The target was a tetratricopeptide repeat protein from Helicobacter pylori, possibly a single domain of it: MAEPNPKELFNLGMQSYDKQDFSKARKYFEKACDLNNGGGCSFLGDLYRSGDGVKQDLKKAAQFYSKACELKEGLGCKGLGELYYYGEGVKKDFKKALALLEKACDLKYGGGVWCFRDAV

The starting design was a 72-residue minibinder: PSEATKRLVRILFVALSGDDNAPEFLRVAFQEIKKLMGGNEAFDVEKQVKIFKADPKKGVETATEAYLKYEQ

Predicted complex (target, then binder):
Amino acid sequence: MAEPNPKELFNLGMQSYDKQDFSKARKYFEKACDLNNGGGCSFLGDLYRSGDGVKQDLKKAAQFYSKACELKEGLGCKGLGELYYYGEGVKKDFKKALALLEKACDLKYGGGVWCFRDAV
Amino acid sequence: PSEATKRLVRILFVALSGDDNAPEFLRVAFQEIKKLMGGNEAFDVEKQVKIFKADPKKGVETATEAYLKYEQ
């Protein structure tokens, strides 16, 4: 089998995720994230945050969200911002949360609740 | 959307969520908006927090108007 590129690895991760095979999804997202696919890093952060297919580890979730955000994946910025807002796996820090949630919105935000796209 | 609108989106989320962290986060958000206005002494963070808590829509309007006035 030819070596999958980062986008193909991410897509395989999503296929496994949609089937709720979270252990398999995690393995694909790890490979995608290692190859600097921001989506892979973001969903890997989600799995560590939820504990689906892996033992919950909020510090690892923060690390993977941080890498996703550095790769300009807005969902990663949103996830990390939420961890700082609630103090999950990191020390609560509203200034960091604010900056990360703003960055997520600038990157076409990961959810309407954190971004008011219809504002003035 | 303007920079003021982007900044206020996060504030609106907190007010709509009804979260226990809302009062402190709101102060942090308005303090950052004040910094964007060069530390404008006319922009009263505590007053904006009170306006927002009483009426989130009015809070967005007053903060947006203050920021837009500053940019002019």

The site combined a largely hydrophobic helical surface (target Y85, F94 and L98), the charged residues K95 and E102, and a loop bearing W114 and F116. In the starting design, binder helix 2 covered the hydrophobic surface, while helix 1 reached E102 and the loop. All structures and binding effects described here were predicted by computation, and none was measured.

## Design 1: K35->Q

Binder K35, in helix 2, lay near the like charge of target K95. With glutamine there, the model rated binding about as likely as before. Q35 made no stable contact, and the result suggested that the repulsion had cost little. The edit was not kept.

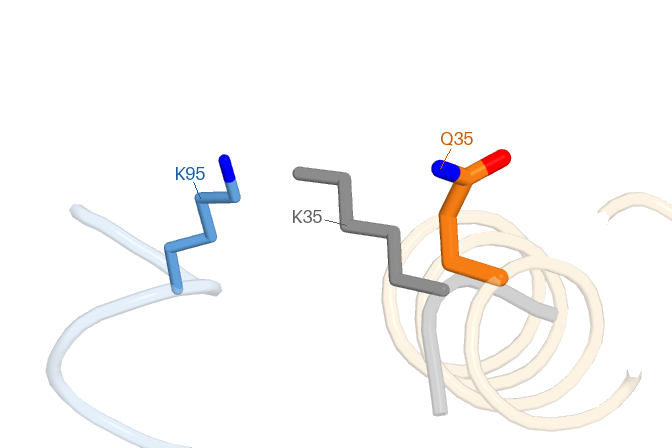
K35->Q beside target K95, with the old side chain in gray, the new one in orange and the target in blue. Throughout, dashed lines are the polar contacts of just the one model drawn; the text counts only contacts that most of the models share.

## Design 2: V28->D

Binder V28, in helix 2, rested against target F94 and K95. The aspartate variant was less likely to bind, by the model, and could not be placed reliably. A charge beside the F94 ring probably cost more than any attraction to K95 repaid.

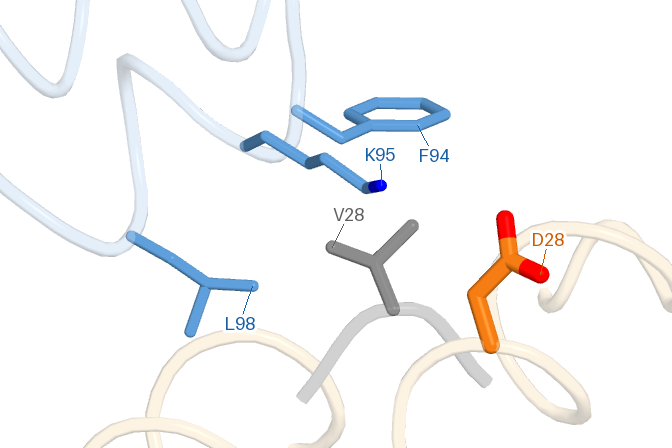
V28->D with target F94, K95 and L98.

## Design 3: E24->L

Binder E24, also in helix 2, lay against target F94. Leucine lowered the predicted likelihood of binding. A nonpolar side chain might have suited an aromatic neighbour, and no dependable structure emerged to explain the loss.

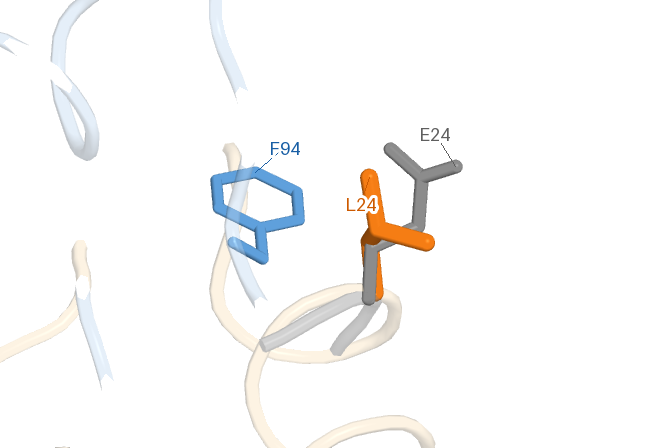
E24->L near target F94, with the variant laid onto the earlier pose.

## Design 4: V28->A/E32->K

Along binder helix 2, V28 touched target F94 and K95, and E32 touched K95 and L98. The model found this design less likely to bind and left its position uncertain. Alanine offered less packing surface and lysine may have repelled K95, but the effects could not be separated.

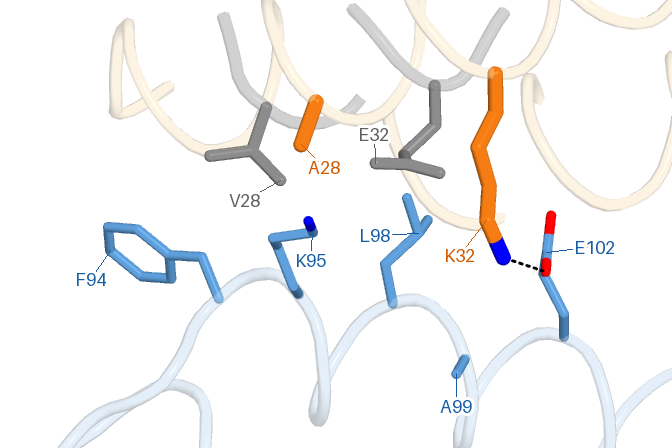
V28->A/E32->K with target F94, K95, L98 and E102.

## Design 5: F13->V/F25->M

Binder F13, in helix 1, met target V113 and W114, while F25, in helix 2, sat against Y85, F94 and L98. Binding became less likely in the prediction, which gave no trustworthy arrangement. Losing either aromatic ring could have loosened the hydrophobic packing.

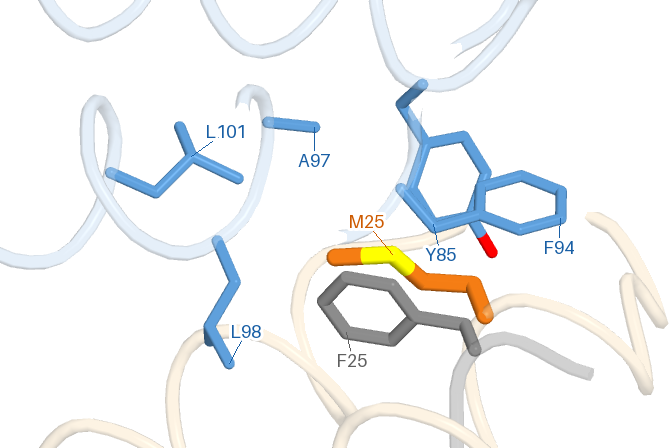
F25->M with target Y85, F94 and L98.

## Design 6: V9->Y/E24->Y

Binder V9, in helix 1, contacted target F116, and binder E24 contacted F94. With both tyrosines, the design was about as likely to bind, by the model, and was not adopted. Its contacts were unresolved, and the edits might have been neutral or have cancelled each other.

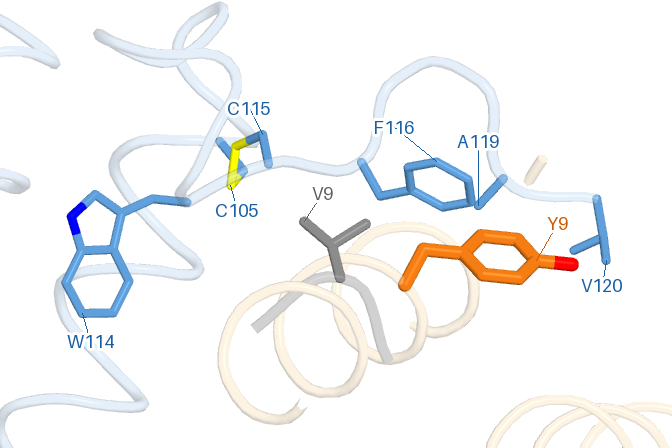
V9->Y near target W114, C115 and F116, with the variant laid onto the earlier pose.

## Design 7: F13->M/E24->L

Binder F13 adjoined target V113 and W114, and E24 adjoined F94. This pair was predicted to make binding less likely, with no settled pose. Since E24->L had been unfavorable alone, the methionine could not be blamed with any confidence.

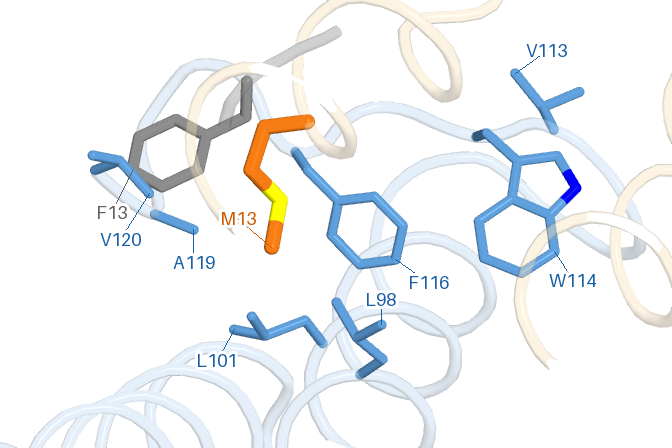
F13->M with target V113, W114 and F116.

## Design 8: R10->F/K35->T

Binder R10, in helix 1, only grazed target E102 and W114, while K35 lay near K95. The model judged the variant less likely to bind and could not position it securely. Removing a positive charge near E102 was one possible cause, though neither edit was tested alone.

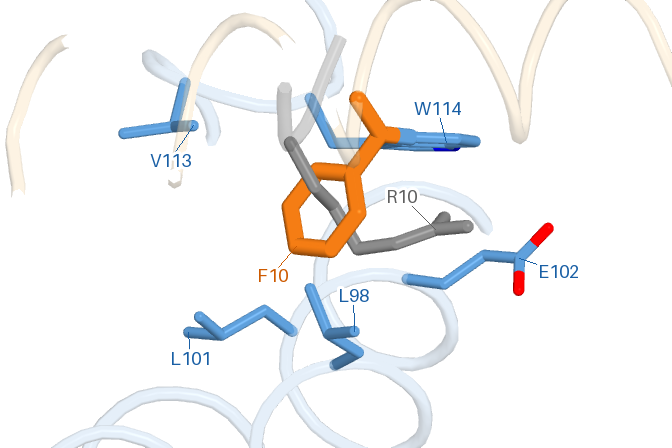
R10->F with target L101, E102 and W114.

## Design 9: K6->Y/L12->R

Neither K6 nor L12, both in binder helix 1, touched the target consistently. The modelled likelihood of binding was essentially unchanged, and the edits were dropped. Y6 packed against and hydrogen-bonded to target D106, binder R10 gained a hydrogen bond to the backbone of target E102, and R12 found no lasting partner. Added contacts alone were evidently no guarantee of a gain.

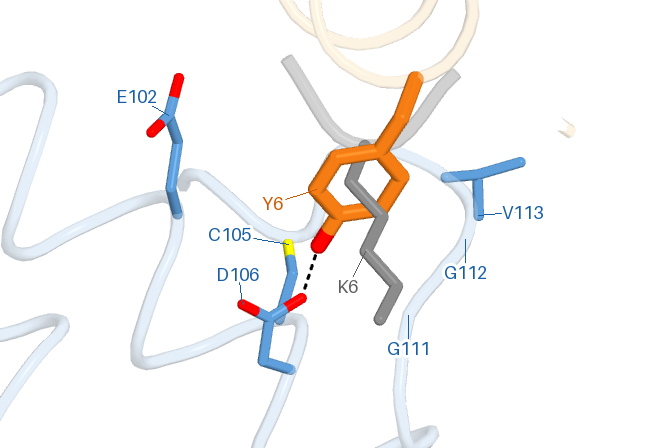
K6->Y with target E102, C105 and D106.

## Design 10: N21->F/F25->Y

Binder N21, in the loop between helices 1 and 2, hydrogen-bonded to target K92 and the Y85 backbone, and leaned on Y85 and F94. Binder F25 touched Y85, F94 and L98. The design was less likely to bind, by the model, and its placement was doubtful. Lost hydrogen bonds or a hydroxyl in the hydrophobic patch could have been responsible.

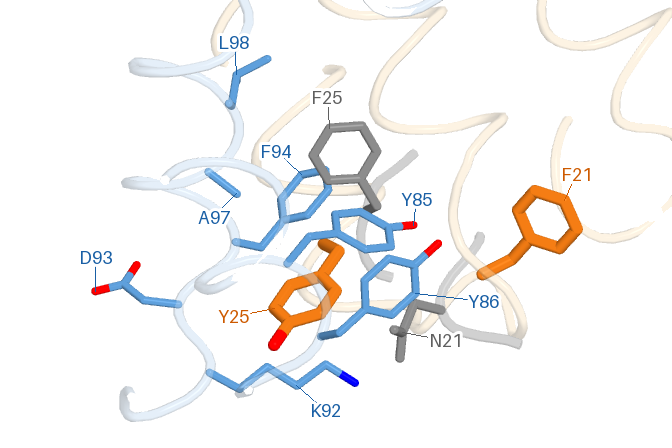
N21->F/F25->Y with target Y85, K92, F94 and L98.

## Design 11: E24->Y

Binder E24, the neighbour of target F94, here became tyrosine without any other edit. Predicted binding was less likely, and no reliable contacts emerged. With leucine also disfavored, this position seemed to prefer glutamate to bulky, less polar groups. The result also hinted that V9->Y had offset a loss in design 6.

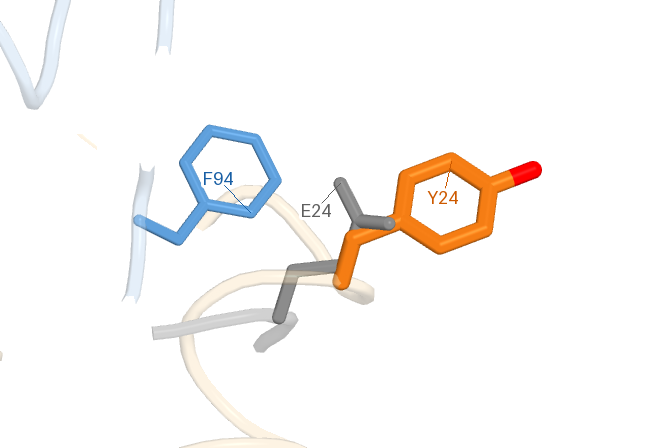
E24->Y beside target F94.

## Design 12: R7->E

Binder R7, in helix 1, packed against target E102 and formed a salt bridge with it. Reversing the charge made binding less likely in the model and left the pose undetermined. An attraction had presumably become a repulsion. The starting design remained the best design so far.

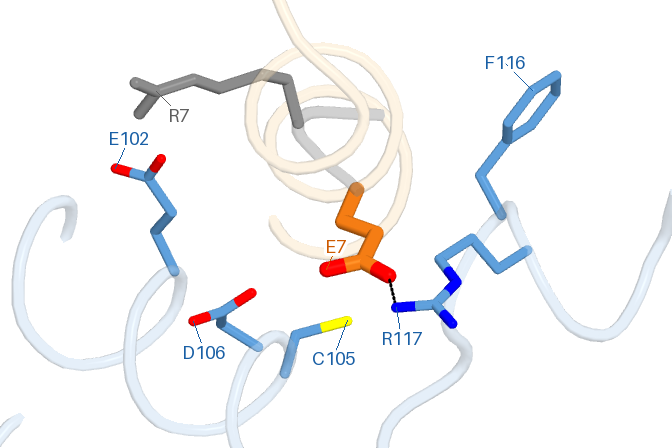
R7->E with target E102, C105 and D106.

## Design 13: R10->H/N21->P

Binder R10 brushed target E102 and W114, while N21 tied the binder loop to Y85, K92 and F94. By the model, this design was far more likely to bind, and it became the best design so far.

The binder shifted on the target. H10 packed against target D106, P21 kept only a slight contact with Y85, and binder V14 gained packing against L98 and E102. Binder D19 lost its hydrogen bond and packing with Y85. Proline restricts the backbone and may have reshaped the loop to allow this seating, but neither edit was isolated. Both were carried forward.

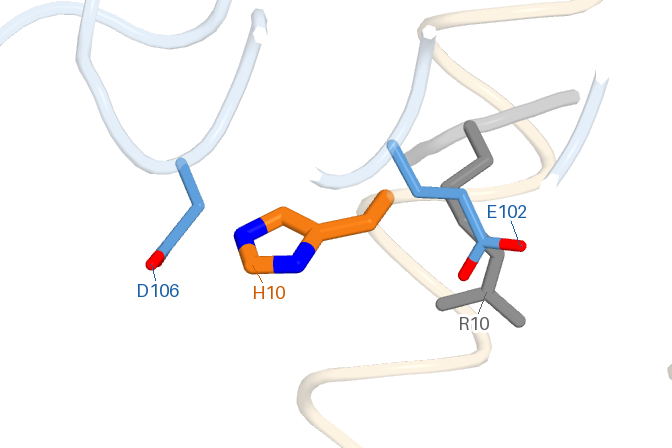
R10->H with target E102 and D106, the old binder laid onto the new pose.

## Design 14: A29->I

In the shifted pose, binder A29 of helix 2 only just reached target L98. Isoleucine left the design less likely to bind than the best design so far, according to the model. I29 did pack against L98, so the contacts did not explain the loss, although its branched side chain may have crowded the helix.

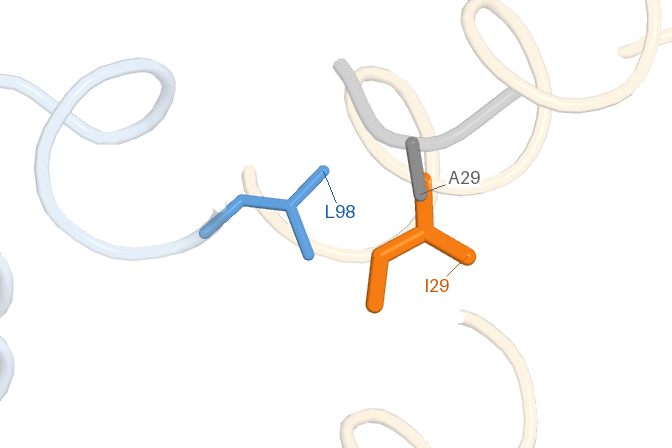
A29->I beside target L98.

## Design 15: F25->D

Binder F25 still sat among target Y85, F94 and L98. The model made the aspartate variant far less likely to bind and found no convincing pose. The edit probably both emptied a hydrophobic contact and put a charge where water could not readily stabilize it.

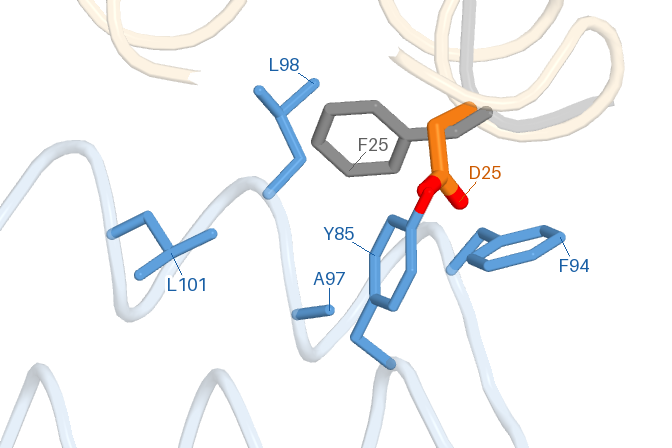
F25->D near target Y85, F94 and L98, with the variant laid onto the earlier pose.

## Design 16: V9->N

Since the shift, binder V9 had lacked a stable target contact. Asparagine made binding far more likely, by the model, and was retained in the best design so far. N9 packed against target D118 and hydrogen-bonded to it and to the backbone of A119 and V120. Its amide probably suited the polar groups at the end of the target chain, which the valine side chain could not satisfy.

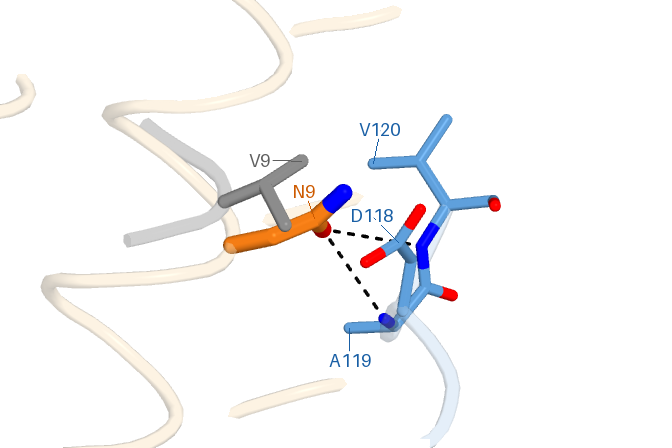
V9->N with target D118, A119 and V120.

## Design 17: N9->L/F13->S

Binder N9 held target D118, A119 and V120, while F13 now lay against C115 and F116. The predicted likelihood of binding fell, and neither edit was kept. L9 packed against W114 and F116 without the hydrogen bonds, and S13 touched only C115. The loss could have come from the missing amide, the missing ring or both.

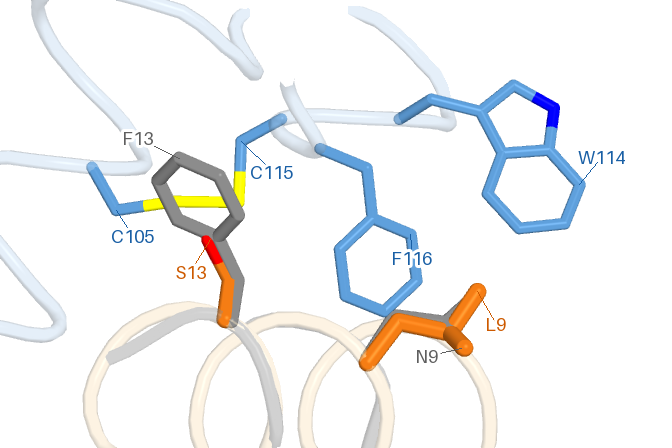
N9->L/F13->S with target W114, C115 and F116, the old binder laid onto the new pose.

## Design 18: H10->R/G18->I

Binder H10 rested against target C105 and D106, whereas G18, in the binder loop, had no regular partner. The design was more likely to bind, by the model, and both edits were kept. R10 preserved the packing and added salt bridges to E102 and D106, while I18 settled against Y85. Charge pairing and added hydrophobic surface were both plausible contributors, in unknown shares.

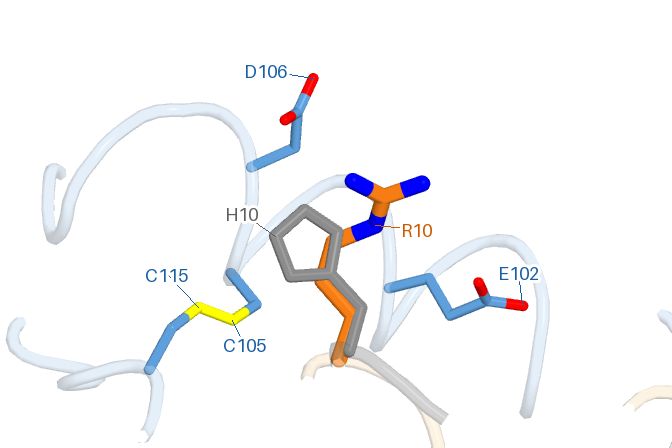
H10->R with target E102, C105, D106 and C115.

## The overall design and the target's preferences

Design 18 ranked highest overall: PSEATKRLNRILFVALSIDDPAPEFLRVAFQEIKKLMGGNEAFDVEKQVKIFKADPKKGVETATEAYLKYEQ

It differed from the start by V9->N/G18->I/N21->P, position 10 having returned to arginine. It was predicted to be far more likely to bind than the starting design, and its interface was modelled with confidence.

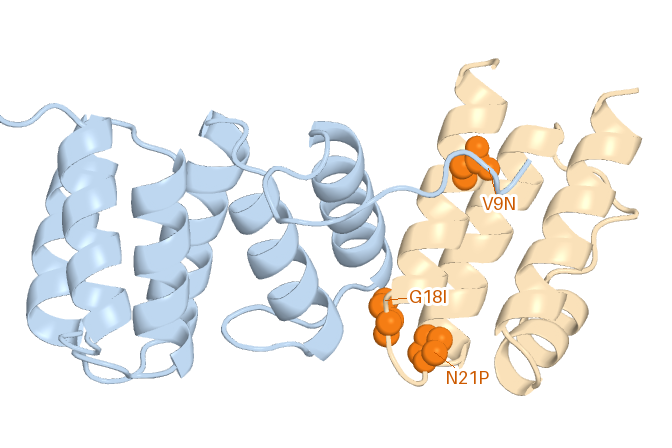
The whole final complex, with the target in pale blue, the binder in pale orange and the side chains that differ from the start as orange spheres.

The predictions favored nonpolar cover over the target's hydrophobic helical surface. Binder F25 met Y85, F94 and L98, supported by V28 against F94 and K95, V14 against L98 and L101, and I18 against Y85. Binder F13 supplied another ring against C105, W114 and C115. Every design that replaced either phenylalanine ranked lower, though only F25->D tested such an edit alone.

Around this core, the model favored arginines at binder positions 7 and 10, facing the acidic patch of target E102 and D106. It also favored asparagine at position 9, near the end of the target chain, although N9 retained only its packing against A119 in the final structure. Proline at position 21 accompanied the preferred pose.

The predictions argued against acidic side chains at binder positions 7, 25 and 28, against leucine or tyrosine in place of E24, and against enlarging A29 to isoleucine. Overall, they favored side chains matched to the local charge and shape of the target over a simple increase in hydrophobic bulk.